Mutations in a nanobody designed against a PadR transcription regulator

The target is a bacterial transcription regulator PadR N-terminal domain-containing protein.

Target sequence: MKKPAAPLTPAVFHILLALADGPLHGYAIMQAVEESAGPTPPMGPGTIYGSLQRMEEAGLVKELPAPGDDRRRTFALQPAGRRALAGEAERLARLTALVRSKRLVPDEA

Starting nanobody, numbered sequentially and not by an antibody scheme: EVQLVESGGGLVQAGESLRLSCAASGSLGNILGMGWYRQPPGKQREGVAAIYFDDRTNYAESVKGRFAISKANAKNTVYLQMNSLRPEDTAVYYCKVVDDYGSYWGQGTQVTVSS

Computed backbone of the complex, before any changes:
Amino acid sequence: MKKPAAPLTPAVFHILLALADGPLHGYAIMQAVEESAGPTPPMGPGTIYGSLQRMEEAGLVKELPAPGDDRRRTFALQPAGRRALAGEAERLARLTALVRSKRLVPDEA
Amino acid sequence: EVQLVESGGGLVQAGESLRLSCAASGSLGNILGMGWYRQPPGKQREGVAAIYFDDRTNYAESVKGRFAISKANAKNTVYLQMNSLRPEDTAVYYCKVVDDYGSYWGQGTQVTVSS
């Protein structure tokens, strides 16, 4: 089976970005994602924790020890997650350069 | 294989102090976080304190100001300094270590605080 170099979903990208500077608990992740991605579409707790679970299964992040209840669940980037974020950053840079090389024409009715 | 060796538990009187140690050895990756949990008699295991690779710490409210978590990176060791112990701190204390490959638990050490 061939491992594709698929783009990251917006949720995965922004969660990885939020964790780039160190571990965060889920509420802090949601705040960081809202700041970097904006509120539309909203990424509520279900979407964020669902994404974190899938990302942990994929080896991109890891849940860390934490005192307290489920609201304090804390996550950190794994090396594979850091590589995925860097790869997506390179892809976005190439796409941005391509877009800028085309003179955009306003949409006509 | 990863092994965690806990030490420092015992029987003490209320108001006294204990220091727990947990040394991790074996085929460890990069340690991302370490922590202490406890299971009081007849209750579920609960988180007590955690320390992360960037030295940030978190504590349960019930132990803030009395317990201090620390680590020695060169020894892959986490410590829990427990001051002003109370009978309600009586529990089996477990260390947990998370590295970039997995998470690991110690077998536990008994702490008993008598009044």

All structures and binding effects described here are computed predictions, and none is an experimental measurement.

1. What happens when the starting nanobody, the first parent, receives V98R and D99Y in CDR3? Result: The pair is computed to be unfavorable. In the parent, V98 rests against target K62, L64 and P65, while D99 only grazes target K62. The mutant cannot be placed reliably on the target. A long, positive arginine may suit this partly nonpolar, lysine-bordered patch poorly, but the effects of the two mutations cannot be separated. The parent stays.

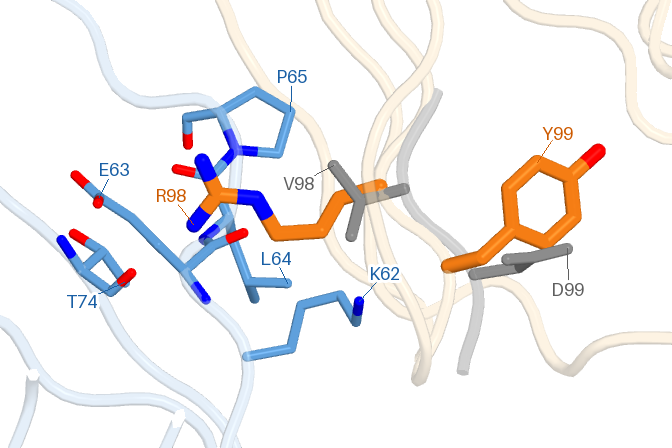
V98R and D99Y overlaid on the parent's pose, with old side chains gray, new ones orange and target K62, E63, L64, P65 and T74 blue. Dashes in these pictures mark polar contacts in a single prediction; the discussion ignores those that don't recur across predictions.

2. How does the nanobody fare with M34F in CDR1 and V98M in CDR3? Result: This mutant is predicted to be damaging and is dropped. The parent's M34 just reaches target P65, a residue that binder V98 also covers. No dependable bound arrangement emerges for the mutant. Both replacements are hydrophobic but larger, which suggests that nonpolar character alone is not enough at one or both positions.

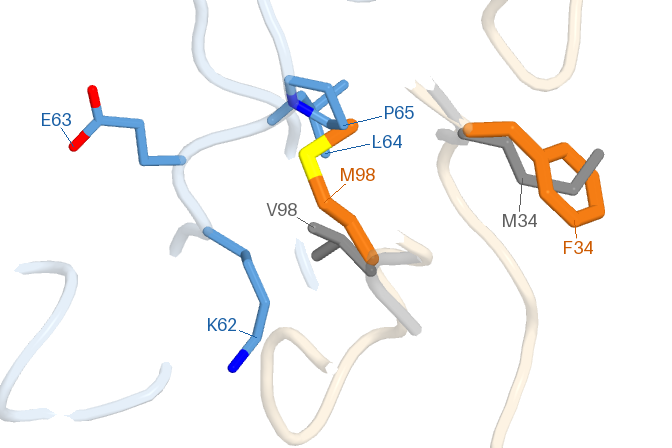
V98M and M34F overlaid on the parent's pose, beside target K62, E63, L64 and P65.

3. What does Y101N in CDR3 do? Result: The mutation is computed to be favorable. The tyrosine makes only glancing contact with target K62 and Q78, and the asparagine retains just the light touch on K62. An aromatic ring seems unnecessary here, although such marginal contacts do not explain the gain. Y101N is carried forward in the new parent.

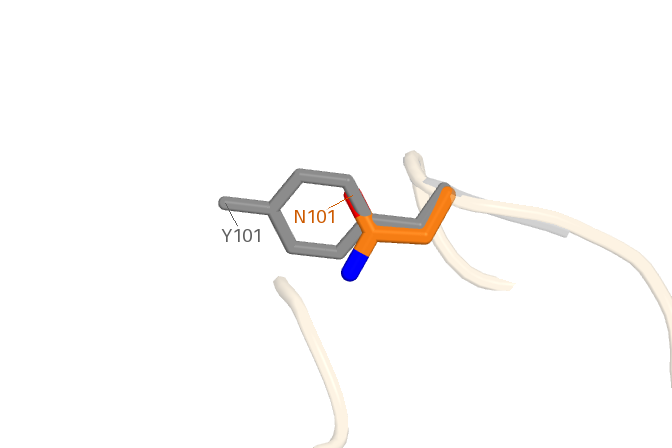
Y101N, with no target residue near enough to be drawn.

4. What follows from placing tryptophans in CDR2 and CDR3 with R56W and G102W? Result: The combination is predicted to be severely damaging. In the parent, R56 hydrogen-bonds to the backbone of target P23, and G102 lies at the fringe of target K62. The mutant's position on the target is uncertain. Losing the arginine's bond or crowding a flexible glycine site could each be responsible. Neither mutation is kept.

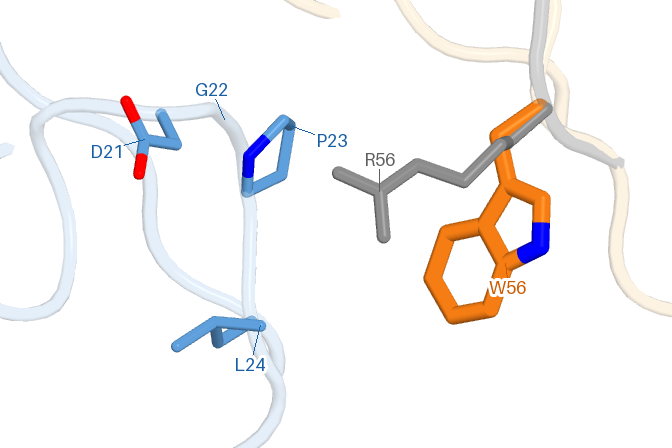
R56W overlaid on the parent's pose, beside target D21, G22, P23 and L24.

5. How does V98Y, alone in CDR3, compare with the parent? Result: It is computed to be strongly unfavorable. The compact valine fits against target K62, L64 and P65, where a strand runs into a loop, whereas the tyrosine mutant yields no trustworthy complex. This time the loss belongs to position 98 alone, and a likely reason is that the ring needs more room than the site offers. Valine stays.

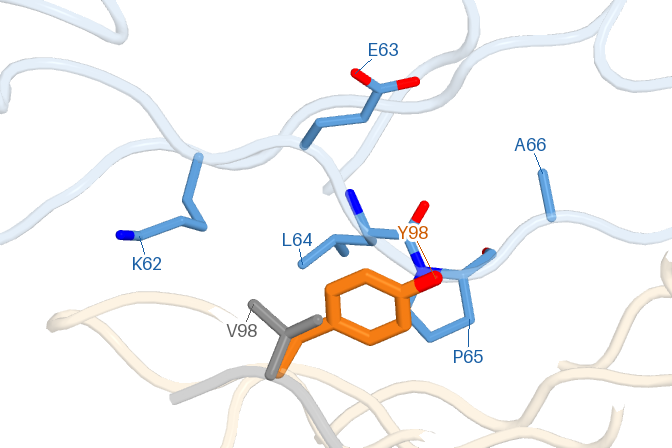
V98Y overlaid on the parent's pose, with target K62, E63, L64, P65 and A66.

6. What is the effect of L32F in CDR1 together with V98P in CDR3? Result: The mutant is predicted to be highly damaging and is set aside. The parent's L32 and V98 both lean on target K62 and L64, and V98 also meets target P65. The new contacts cannot be assigned with confidence. Phenylalanine may crowd the shared surface, and proline may distort the start of CDR3, but neither is tested separately.

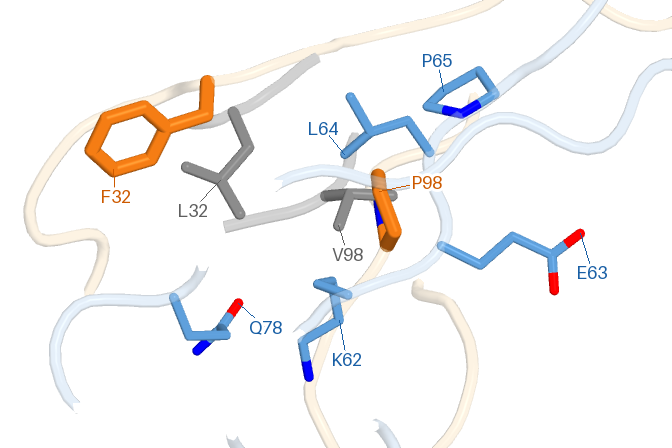
L32F and V98P overlaid on the parent's pose, near target K62, E63, L64, P65 and Q78.

7. What happens when CDR3 takes N101P? Result: The change is computed to be strongly unfavorable. N101 only brushes target K62, yet with proline the nanobody has no reliable docking position. So faint a contact hardly accounts for the loss. Since both tyrosine and asparagine allow a modelled complex, the cause may be proline's restricted backbone and missing amide hydrogen, which could reshape the loop. The parent keeps N101.

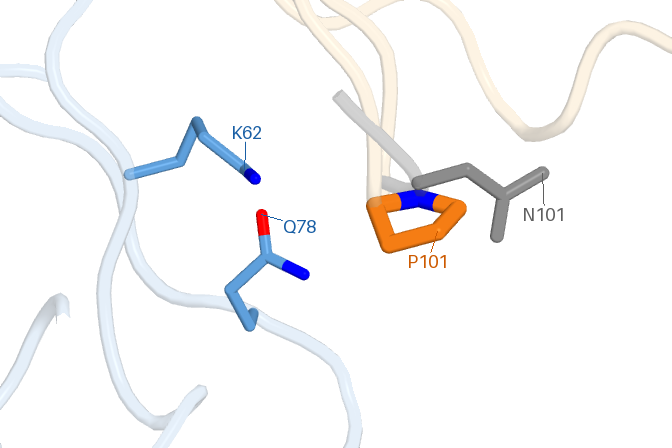
N101P overlaid on the parent's pose, with target K62 and Q78.

8. How does the design respond to N58L in CDR2? Result: The mutation is predicted to be tolerated, with essentially no change. Asparagine lies against target P67, and leucine does the same. The contact apparently needs only a side chain of about this size next to the proline ring, whether polar or not. With nothing gained, the parent retains N58.

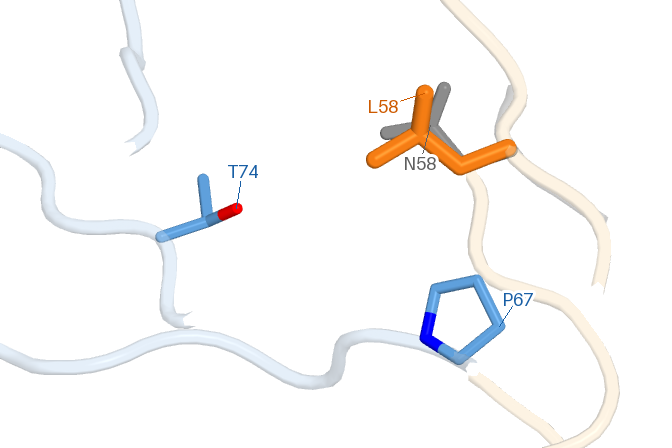
N58L beside target P67 and T74.

9. What does R56Y in CDR2 do to the design? Result: It is predicted to be severely damaging. The arginine donates a hydrogen bond to the backbone of target P23, while the mutant has no well-defined binding mode. Tyrosine can also donate a hydrogen bond, but its rigid ring probably cannot deliver the hydroxyl to the spot that the flexible arginine reaches. R56 stays.

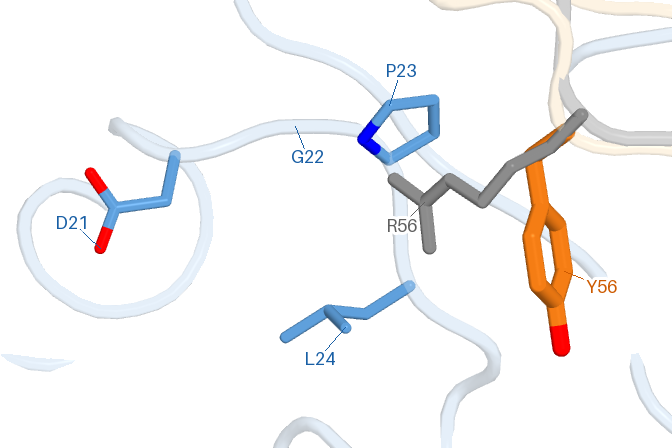
R56Y beside target D21, G22, P23 and L24.

10. What comes of combining G35F in CDR1 with Y52Q in CDR2? Result: Together they are computed to be strongly unfavorable, and both are dropped. The parent's Y52 nestles against target P23, L64 and T74 and hydrogen-bonds to the backbone of target P65, which binder G35 only skims. The mutant cannot be positioned with any certainty. Glutamine lacks the broad ring, and phenylalanine adds bulk where there is no side chain in the parent, so either could contribute.

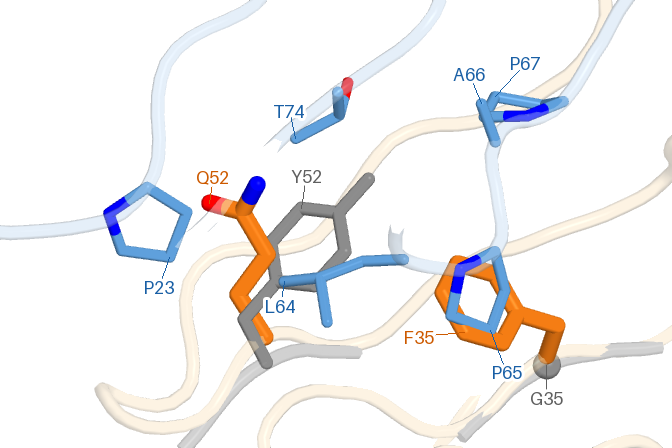
Y52Q and G35F overlaid on the parent's pose, among target P23, L64, P65, A66, P67 and T74.

11. How does D54M in CDR2 turn out? Result: The mutation is computed to be unfavorable. The aspartate sits at the rim of the interface, lightly touching target G22 and P23, and the methionine makes no lasting contact with the target. These contacts say little about the loss. One possibility is that a short, charged residue suits this part of the loop better than a hydrophobic one with no target surface to cover. The parent is unchanged.

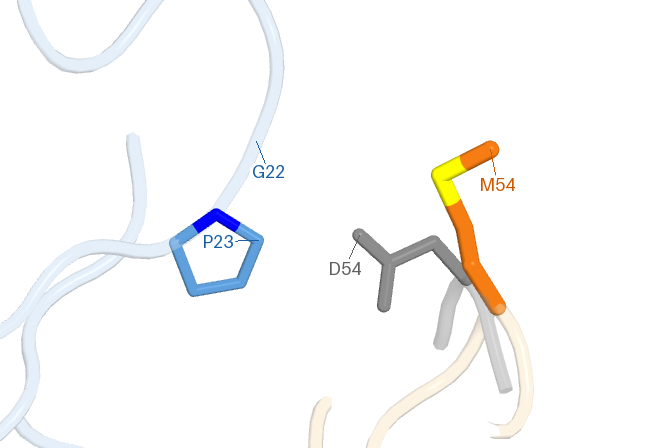
D54M near target G22 and P23.

12. What is the outcome of Y52M by itself in CDR2? Result: This single mutation is predicted to be highly damaging. The tyrosine bridges target P23, L64 and T74 while bonding to the backbone of target P65, and with methionine no credible complex is obtained. Methionine is hydrophobic but has neither a flat ring nor a hydroxyl, so one or both of those features probably matter. Y52 is retained.

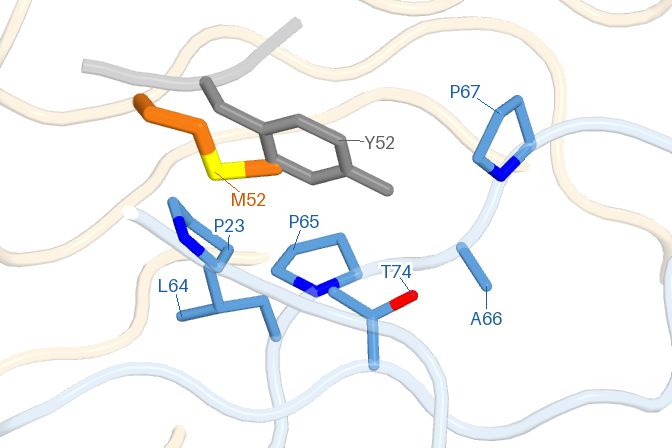
Y52M among target P23, L64, P65, A66, P67 and T74.

13. How does the nanobody fare with R56L in CDR2? Result: The mutant is computed to be strongly unfavorable and is discarded. Leucine's side chain cannot reproduce the arginine's hydrogen bond to the backbone of target P23, and the mutant's placement is unresolved. Taken with the tyrosine and tryptophan mutants, this suggests that the position needs a long, flexible donor, and perhaps a positive charge, more than it needs nonpolar bulk.

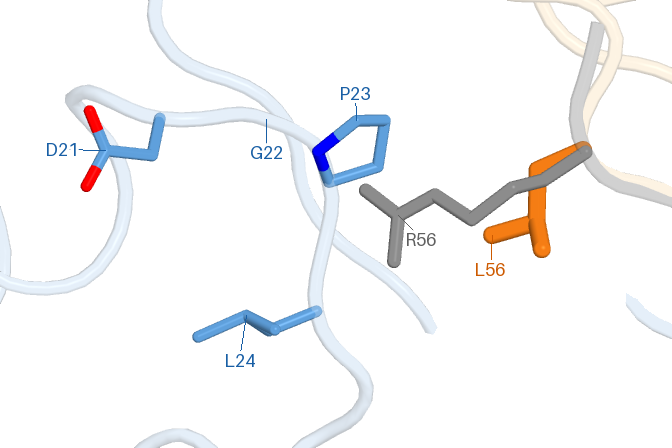
R56L overlaid on the parent's pose, beside target D21, G22, P23 and L24.

14. What do G35S in CDR1 and D100E in CDR3 do together? Result: The pair is predicted to be severely damaging. In the parent, G35 is in marginal contact with target P65, and the backbone of D100 hydrogen-bonds to target Q78. The mutant gives no dependable view of either site. Both changes add little bulk, so space or backbone geometry may be tightly constrained at one of them, though which is unclear. The parent stands.

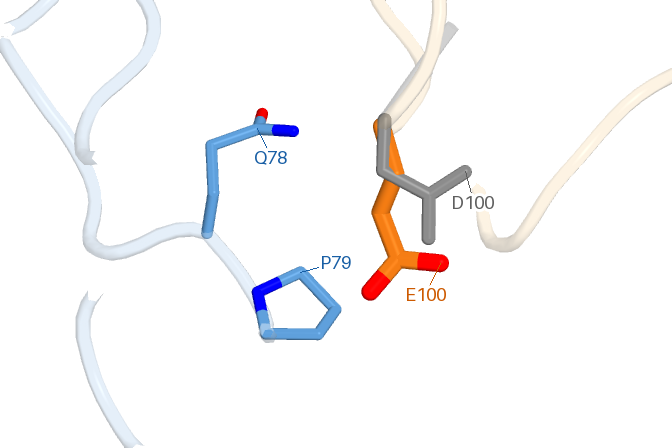
D100E overlaid on the parent's pose, with target Q78 and P79.

15. What happens with Y52P in CDR2? Result: It is computed to be strongly unfavorable and is not kept. Proline removes the ring that meets target P23, L64 and T74, along with the hydroxyl available to the backbone of target P65, and no convincing bound structure remains. It may also bend CDR2, but the methionine mutant suggests that losing tyrosine is enough to cause a large loss.

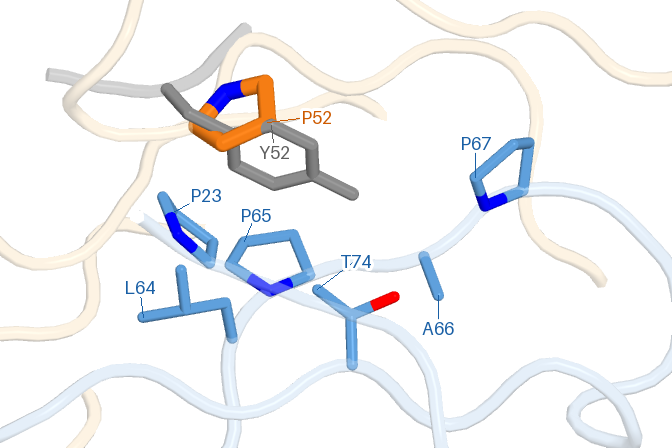
Y52P overlaid on the parent's pose, among target P23, L64, P65, A66, P67 and T74.

16. How does F53S in CDR2 with V98L in CDR3 compare with the parent? Result: The combination is predicted to be highly damaging. The parent's F53 lies against target P23, and its V98 against target K62, L64 and P65, while the mutant's contacts are uncertain. Serine gives up an aromatic partner for the proline, and leucine changes both length and branching at position 98. Either could explain the loss, and neither is carried forward.

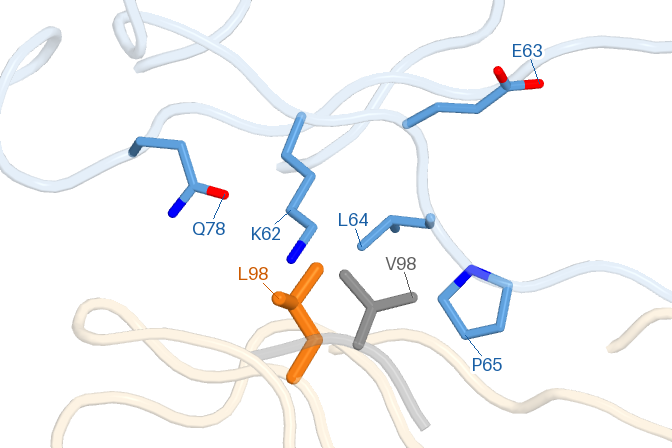
V98L beside target K62, E63, L64, P65 and Q78.

17. What is the effect of Y59I in CDR2? Result: The mutation is predicted to be tolerated, leaving the design about level with the parent. The tyrosine scarcely reaches target P67, whereas the isoleucine forms a hydrogen bond through its own backbone to target R72. A new hydrogen bond in a model therefore need not bring a net gain. The parent keeps Y59.

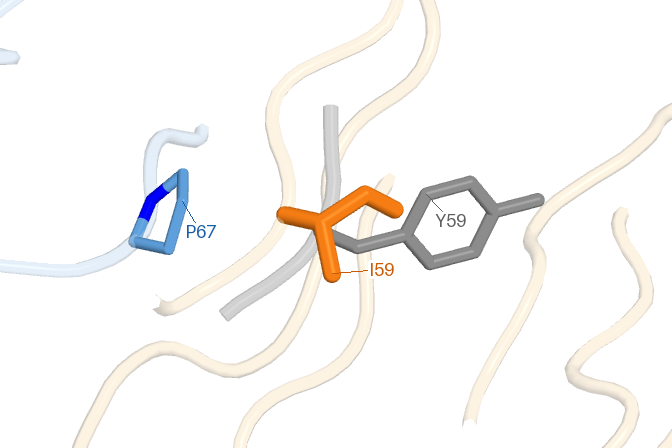
Y59I near target P67.

18. How does the design respond to D100T in CDR3? Result: The mutation is predicted to be advantageous. Both residues use their backbone to hydrogen-bond to target Q78, but threonine also settles against target P79 in the adjoining helix. Aspartate makes that contact in the starting design but lacks it in the current parent. Threonine is uncharged and carries a methyl group, which plausibly suits the nonpolar proline ring better. D100T joins Y101N in the new parent.

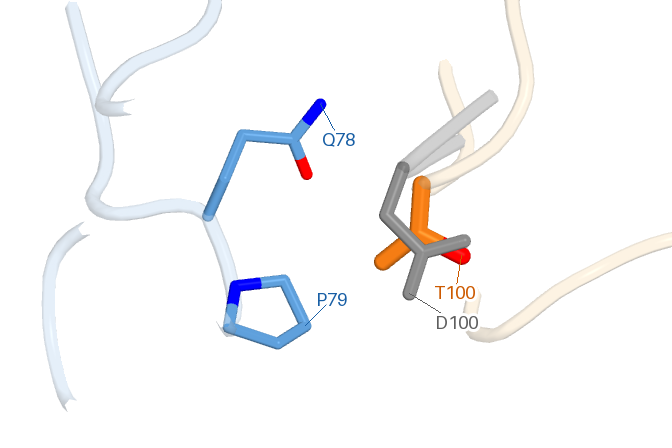
D100T beside target Q78 and P79.

19. What follows from N30D in CDR1 together with F53Y in CDR2? Result: The pair is computed to be favorable. Position 30 has no persistent target contact as either asparagine or aspartate. Y53 lies against target P23 just as the phenylalanine does, and binder R56 now presses on that proline as well as bonding to its backbone. A closer fit around P23 may underlie the gain, but neither mutation can be credited alone. Both are kept.

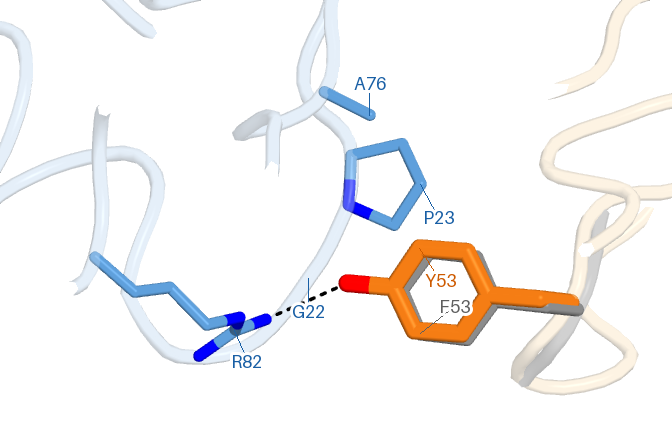
F53Y with target G22, P23, A76 and R82.

The best design overall carries N30D, F53Y, D100T and Y101N. It is computed to be far more favorable than the starting nanobody, and its interface is predicted with confidence.

Final sequence: EVQLVESGGGLVQAGESLRLSCAASGSLGDILGMGWYRQPPGKQREGVAAIYYDDRTNYAESVKGRFAISKANAKNTVYLQMNSLRPEDTAVYYCKVVDTNGSYWGQGTQVTVSS

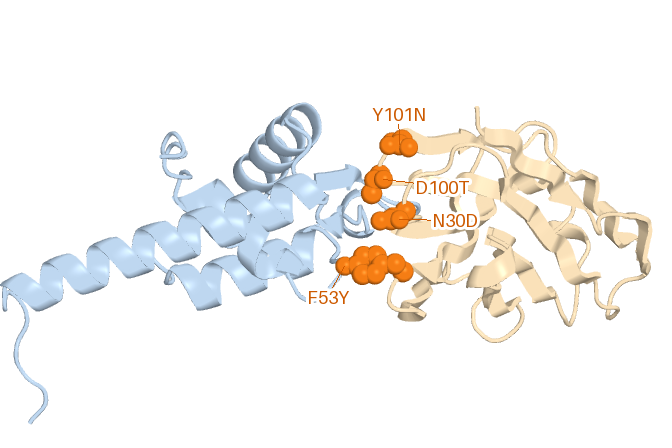
The whole final complex, with the target pale blue, the binder pale orange and the side chains that differ from the start shown as orange spheres.

The predictions favor a binder that fits closely around the target's loop prolines and hydrogen-bonds to the nearby backbone. Single mutations make the clearest case at binder positions 52, 56 and 98. Position 52 favors tyrosine, which spans target P23, L64 and T74 and bonds to the backbone of P65. Position 56 favors arginine, a long donor that reaches the backbone of target P23. Position 98 favors a compact valine against target K62, L64 and P65.

Around this core, the best design has an aromatic ring at 53 against target P23, a small uncharged threonine at 100 beside target Q78 and P79, and a small polar asparagine at 101. Position 58 accepts asparagine or leucine against target P67, and position 59 accepts tyrosine or isoleucine. Binder L32 covers target K62 and L64, while binder Y37, A50 and K96 surround target P65, with Y37 also bonding to the backbone of target A66. None of these last residues is mutated alone, so their importance is inferred from the modelled contacts.

The predictions argue against replacing binder Y52 or R56, and against a bulky ring at 98, proline at 101 or methionine at 54. Every other replacement tried at 98, and every side chain added at binder G35 or G102, also fares poorly, though always alongside a second mutation that may share the blame.